The starting design is a nanobody of 119 residues with no settled position on its target, a DUF4136 domain-containing protein from Sphaerotilaceae. Every structure and effect described here comes from computer prediction rather than measurement.

Target: MLFRRLFLIALASSLAACAQAPTQRLAATAQAVKSVRVYAWSNHDPALTAPARDQFVETLRRNGLTSTGVIELPRPLANPKALESLWAERPTDGATHALVLTRQFEQTQGGMRYIRYEAVLWDPATRQLVWLGTLASAASHDPLQTGPRAAHDAAKRAEQLAADLLRGLERDGFFTLSGQAPRDAKGEPIGPTWLPLELR

Starting nanobody: EVQLVESGGGLVQPGGSLRLSCAASGRTFRTYTIGWFRQAPGQEREFVALIGPGSLFIDYSDSAKGRFTISRDNAKNTVYLQMNSLKPEDTGVYFCAAAKLLSDNYDYWGQGTQVTVSS

Predicted structure:
């Protein structure tokens, strides 16, 4: 019993030390988050622009996290005061936290398009960054794709990003899923987006 | 504590391009602001660009805007400075530095990499 406990503790510590953690809590204690206002610098990623961003918002809502919308940023934020100004520009919409998504990179490998975002959770009441996360999506790659296939791929990636957010928030104590996994519109579980090691 | 190593410097003609890399070792620096600074002989070290935690905050000096692009890859613990349209006045030793969170105090510095822009 003691050796099994020590082994599990050592394994968890080794995994955290050997890999880039996809999430990190910055606050000393996490408080549950029920609502967010999302700001995204997506560089025109269809998954976070209309119409598929509605799937991102609805996937969060379906799984218990209200999003008041996704506001596209024309450029990365220059400083914390810019974030405070953006927050103040909108009247109270019921959101308690800002979630800022910044597109980091994309890569095509084995016919799959991988896109990764850095996520930052900001608490306007304390004016502090409280959480960092990594969100990812993967879908088939077809640069000439248009119509329903492109829309389906964008919506699927939006659901993947939302599910990654919920898992990351739960891991660090900011959210509690009602079940074992986030659910899509059909009630099916949305699995984690596994990035190749070189993309993590 | 984090250790920083710059690479990618060299000699280039005016109008050319270079990409500098700042690799961190030891612990993740995802929560650090990473800045690039440069120093010409006999001059004070000057700010070039910075990128904050989660790539949330990105800023450039006036001389870098429109020509240089900073980016980070936290999976590789690396920050890049893509320098385009290089001018002789960009010549100097380029340093990367790390500050905790949003501090203005850069506590960790690399050794520097030389960039020379001349015809």

Residues are numbered sequentially along each chain, not by an antibody scheme. All mutations are in the nanobody, and each variant is built from and compared with the working design, the best one so far.

Problem: F57, in CDR2, has no reliably placed partners in the starting design. What does F57I do?

Solution: The variant is predicted to bind worse, so F57 stays. Neither version docks convincingly, leaving no contacts to explain the difference.

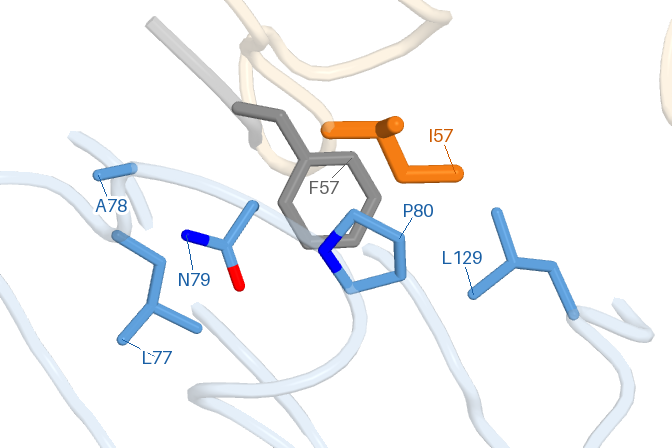
F57I near target L77, P80 and L129, with the old side chain gray, the new one orange and target residues blue. Each close-up shows one of several predicted models, with close polar atoms joined by dashes; only those that persist from model to model count as bonds in the text.

Problem: L102, in CDR3, also lacks defined partners. How does L102M fare?

Solution: It is predicted to strengthen binding and becomes the working design. The nanobody now takes a definite position, with M102 against target P80 and L129. Flexible, unbranched methionine may fit this hydrophobic surface more easily than leucine.

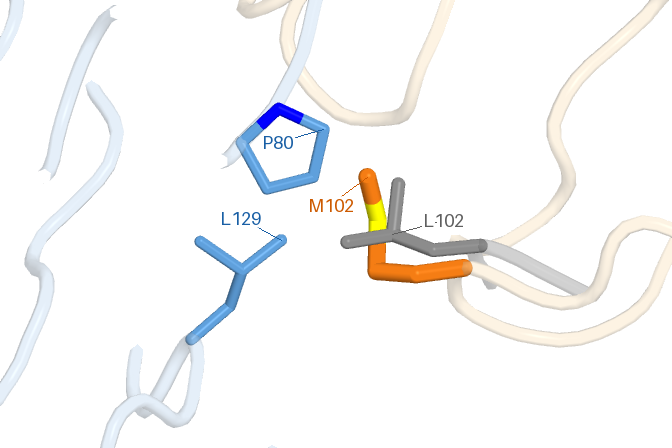
L102M with target P80 and L129.

Problem: In CDR1, T31 rests on target L26. In CDR2, I58 lies against target P76 and shares a backbone hydrogen bond with target L77, while D59 grazes target A78. What follows from T31R+I58V+D59E?

Solution: The combination is predicted to destabilize the complex greatly and is dropped. No reliable docking remains. Arginine might crowd target L26, or valine might cover P76 poorly, but the mutations cannot be judged separately.

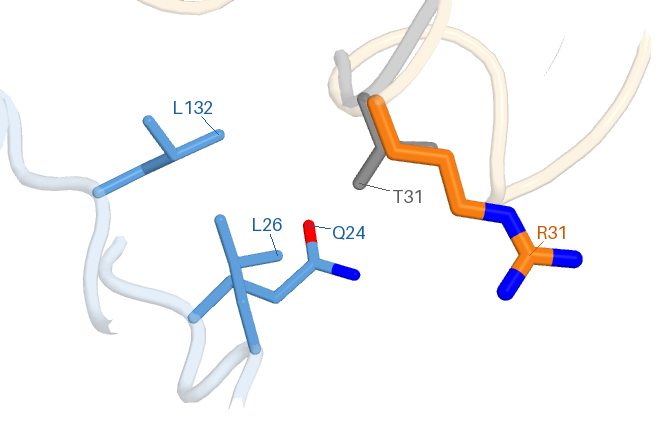
T31R near target Q24, L26 and L132, with the variant superimposed on the earlier design's pose.

Problem: What if I58T alone changes the residue that meets target P76 and L77?

Solution: Binding is predicted to weaken, and I58 is retained. The nanobody's placement becomes uncertain. Threonine can make the same backbone hydrogen bond, so the likely cost is poorer hydrophobic packing from its smaller, polar side chain.

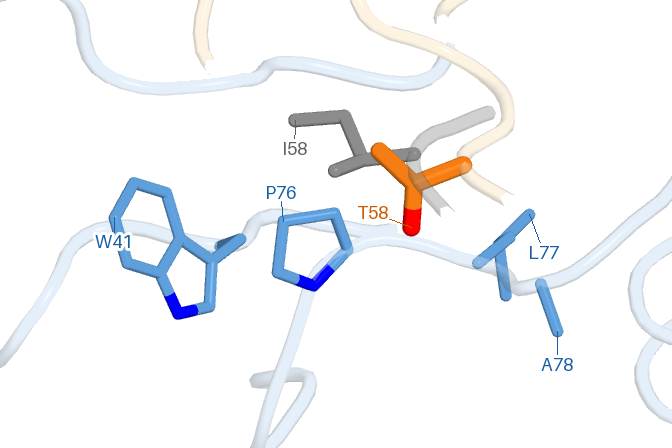
I58T with target W41, P76, L77 and A78.

Problem: D104, in CDR3, makes no consistent contact with the target. Does D104E matter?

Solution: It is predicted to boost binding and joins the working design. E104 has no steady partner either, although nanobody F57 gains contact with target L83. The effect may be indirect, and the contacts do not clearly explain it.

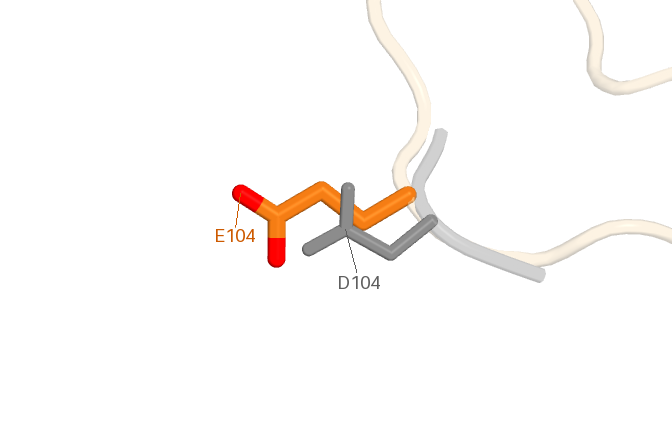
D104E, with no target residue close enough to be drawn.

Problem: G54, in CDR2, lightly brushes target T102, E118, V120 and L132. What happens with G54D?

Solution: This variant is predicted to bind far worse, so glycine remains. A defined binding position is lost. Aspartate probably needs more room than is available, and its charge could also repel target E118.

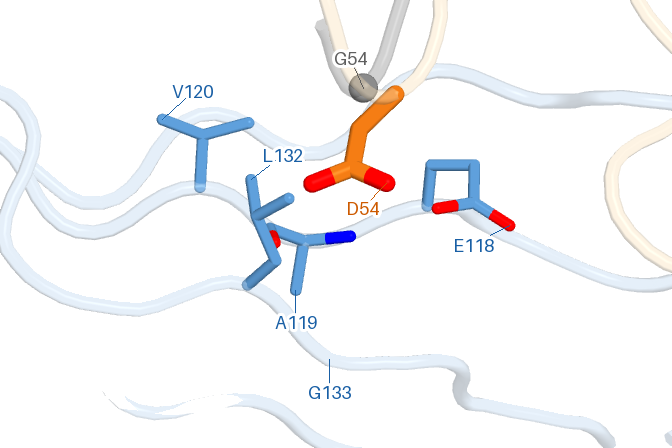
G54D near target E118, V120 and L132, with the variant superimposed on the earlier design's pose.

Problem: G54R puts a positive charge at that same spot beside target E118. How does it compare with glycine?

Solution: It is predicted to diminish binding sharply and is set aside. Arginine could in principle pair with E118, yet the nanobody finds no dependable fit. Since both charges fare badly, limited space or a need for glycine's backbone flexibility is the likelier explanation.

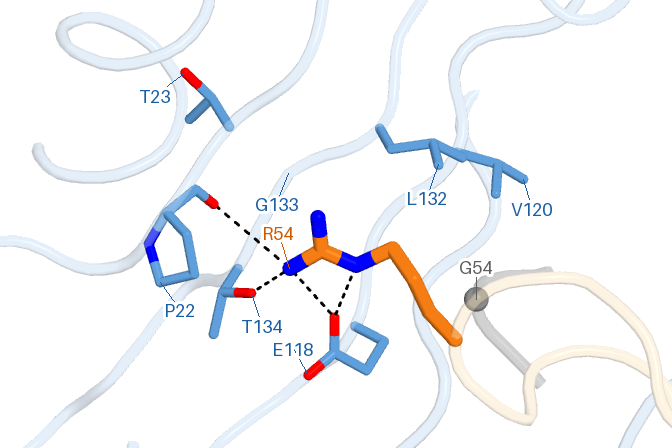
G54R with target P22, E118, V120 and L132.

Problem: R30, in CDR1, leans on target P22 and L132. What is the effect of R30L?

Solution: Predicted binding is about the same, and the working design keeps R30. L30 meets target Q24 instead. The backbone of nanobody S55 gains a hydrogen bond to target T102, and nanobody L101 shifts from target L26 to L129. Meanwhile, nanobody F57 and I58 lose their respective contacts with target L83 and W41. These gains and losses may cancel.

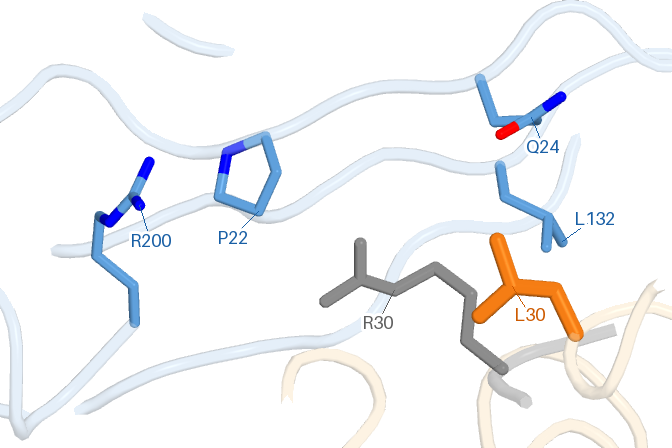
R30L with target P22, Q24, L132 and R200.

Problem: F57 now lies across target L77, A78, N79, P80 and L83, where a loop enters a helix. What does F57V do?

Solution: A large weakening of binding is predicted, so F57 is kept. The variant has no clear docking position. Small, branched valine probably cannot span the surface that the aromatic ring covers.

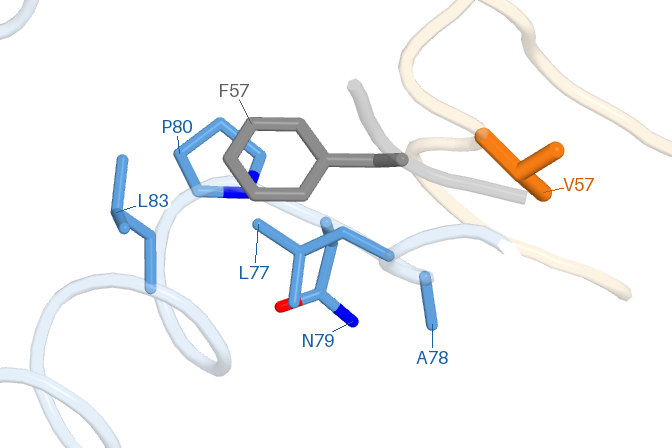
F57V with target L77, A78, N79, P80 and L83.

Problem: R30 contacts target P22 and L132, G54 skims the strands around target V120, and D59 just reaches target A78. How does R30H+G54K+D59A fare?

Solution: It is predicted to bind much worse, and none of the mutations is carried forward. The complex has no trustworthy arrangement. G54K is a plausible cause, given the other replacements of that glycine, but it is not isolated here.

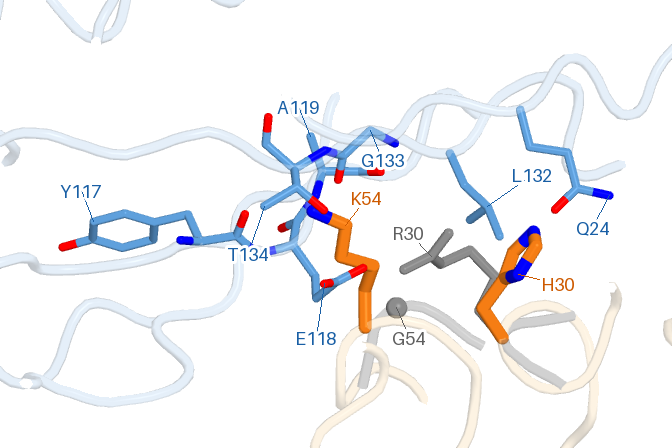
R30H and G54K near target Q24, E118 and L132, with the variant superimposed on the earlier design's pose.

Problem: G54 sits by the target's strands, F57 covers the patch around target P80, and I58 touches target W41 and P76 while bonding to the L77 backbone. What comes of G54P+F57L+I58L?

Solution: The set is predicted to destabilize the complex severely and is discarded. The nanobody docks differently: P54 presses on target E118 and V120, L57 only grazes target L129 and L132, and L58 has no lasting partner. Losing the hold of positions 57 and 58 on the target loop probably outweighs the new packing, though no single mutation can be blamed.

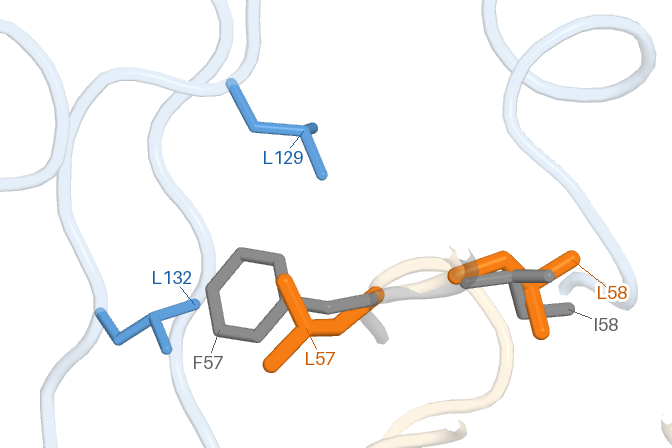
F57L and I58L with target L129 and L132, with the old binder superimposed on the new pose.

Problem: F57M replaces the ring lying against the target's L77 to L83 stretch with a flexible hydrophobic chain. What is the result?

Solution: Binding is predicted to diminish greatly, and phenylalanine stays. The docking again becomes unreliable. Together with the isoleucine and valine variants, this suggests that the site needs a broad, flat ring as well as hydrophobicity.

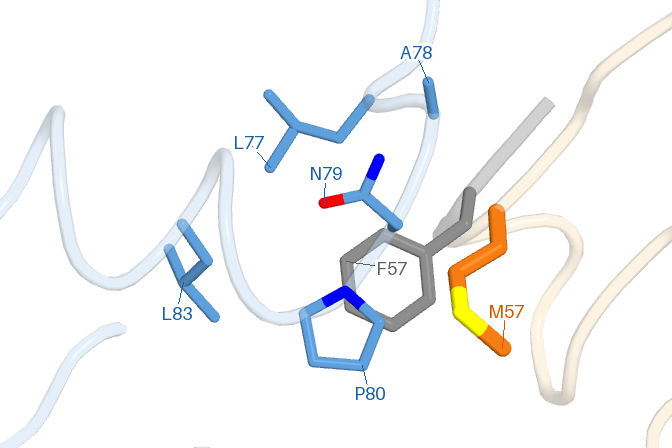
F57M with target L77, A78, N79, P80 and L83.

Problem: L101, in CDR3, rests against target L26. What does L101M change?

Solution: It is predicted to stabilize the complex and enters the working design. M101 only lightly touches target L26 and L129. Elsewhere, the nanobody's S55 backbone gains a hydrogen bond to target T102, while its I58 loses target W41. A subtle resettling may be responsible, since methionine's own contacts explain little.

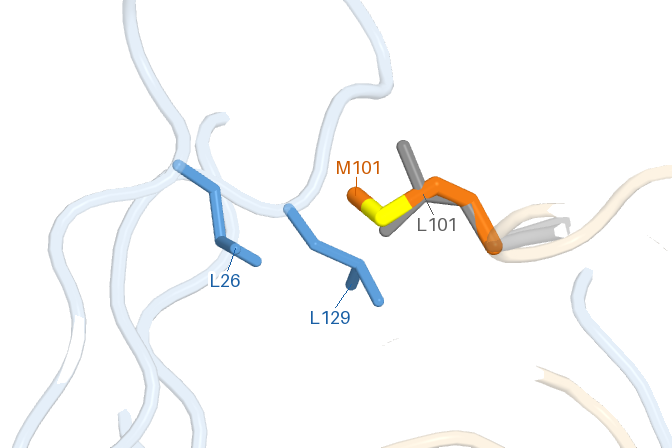
L101M with target L26 and L129.

Problem: In CDR2, S55 sits against target T102 and hydrogen-bonds to it and to target Q104, while L56 nestles among target V100, V120 and L129. M101 brushes target L26 and L129. What does S55Q+L56I+M101N do?

Solution: The variant is predicted to bind better and becomes the working design. Q55 lies against target Q104 without serine's hydrogen bonds. I56 keeps the hydrophobic contacts and adds a backbone-to-backbone hydrogen bond with target L77. N101 fits against target Q128 and L129, hydrogen-bonding to Q128 and to the L129 backbone.

Nanobody T31 also picks up target L26, and nanobody M102 reaches target L83 and W122, although nanobody N74 loses its hydrogen bond to target E118. Asparagine's amide suits exposed backbone groups, and the new bonds and packing plausibly help, but the credit belongs to the combination.

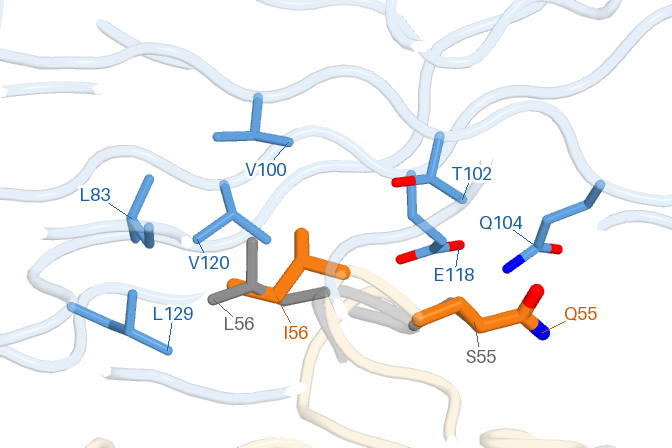
L56I and S55Q with target V100, T102, Q104, V120 and L129.

Problem: Q55 contacts target Q104. What happens when Q55G removes its side chain?

Solution: Predicted binding is essentially unchanged, and Q55 stays. G55 makes only faint contact with target P76 and T102, which suggests that the glutamine side chain contributes little.

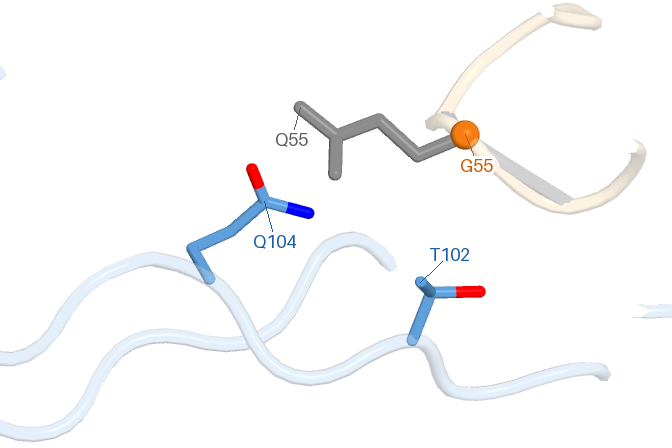
Q55G with target T102 and Q104.

The best design overall carries S55Q+L56I+L101N+L102M+D104E relative to the start. It is predicted to bind far better, with a well-defined interface.

Final nanobody: EVQLVESGGGLVQPGGSLRLSCAASGRTFRTYTIGWFRQAPGQEREFVALIGPGQIFIDYSDSAKGRFTISRDNAKNTVYLQMNSLKPEDTGVYFCAAAKNMSENYDYWGQGTQVTVSS

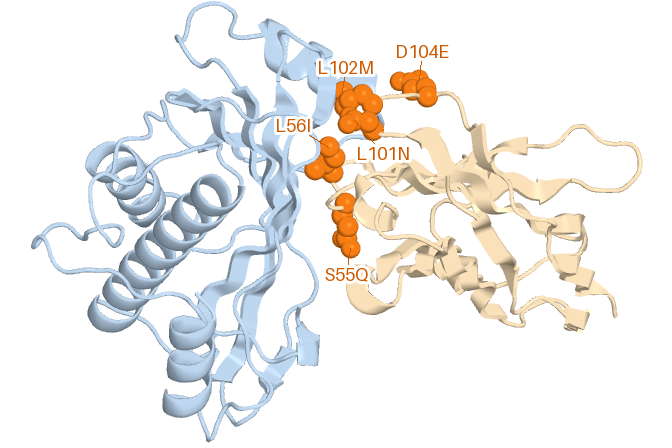
The whole final complex, with the target pale blue, the nanobody pale orange and side chains that differ from the start as orange spheres.

For this target, the predictions favor an interface carried mainly by CDR2 and CDR3. In CDR2, that means hydrophobic I56 against target V100, V120 and L129, aromatic F57 over target L77, N79 and P80, and hydrophobic I58 on target P76. The backbones of I56 and I58 pair with target L77. In CDR3, flexible M102 suits the patch formed by target P80, L83, W122 and L129, while N101, adopted as part of a combination, supplies hydrogen bonds to target Q128 and L129. Glutamate is preferred to aspartate at nanobody position 104 and ends up against target P80.

In CDR1, T31 rests on target L26 and R30 forms a salt bridge with target E118, though leucine was tolerated at position 30 in an earlier design. Position 55 also appears forgiving. The predictions argue against replacing the nanobody's G54 with larger or charged residues, exchanging the F57 ring for a nonaromatic side chain, or making position 58 smaller and polar.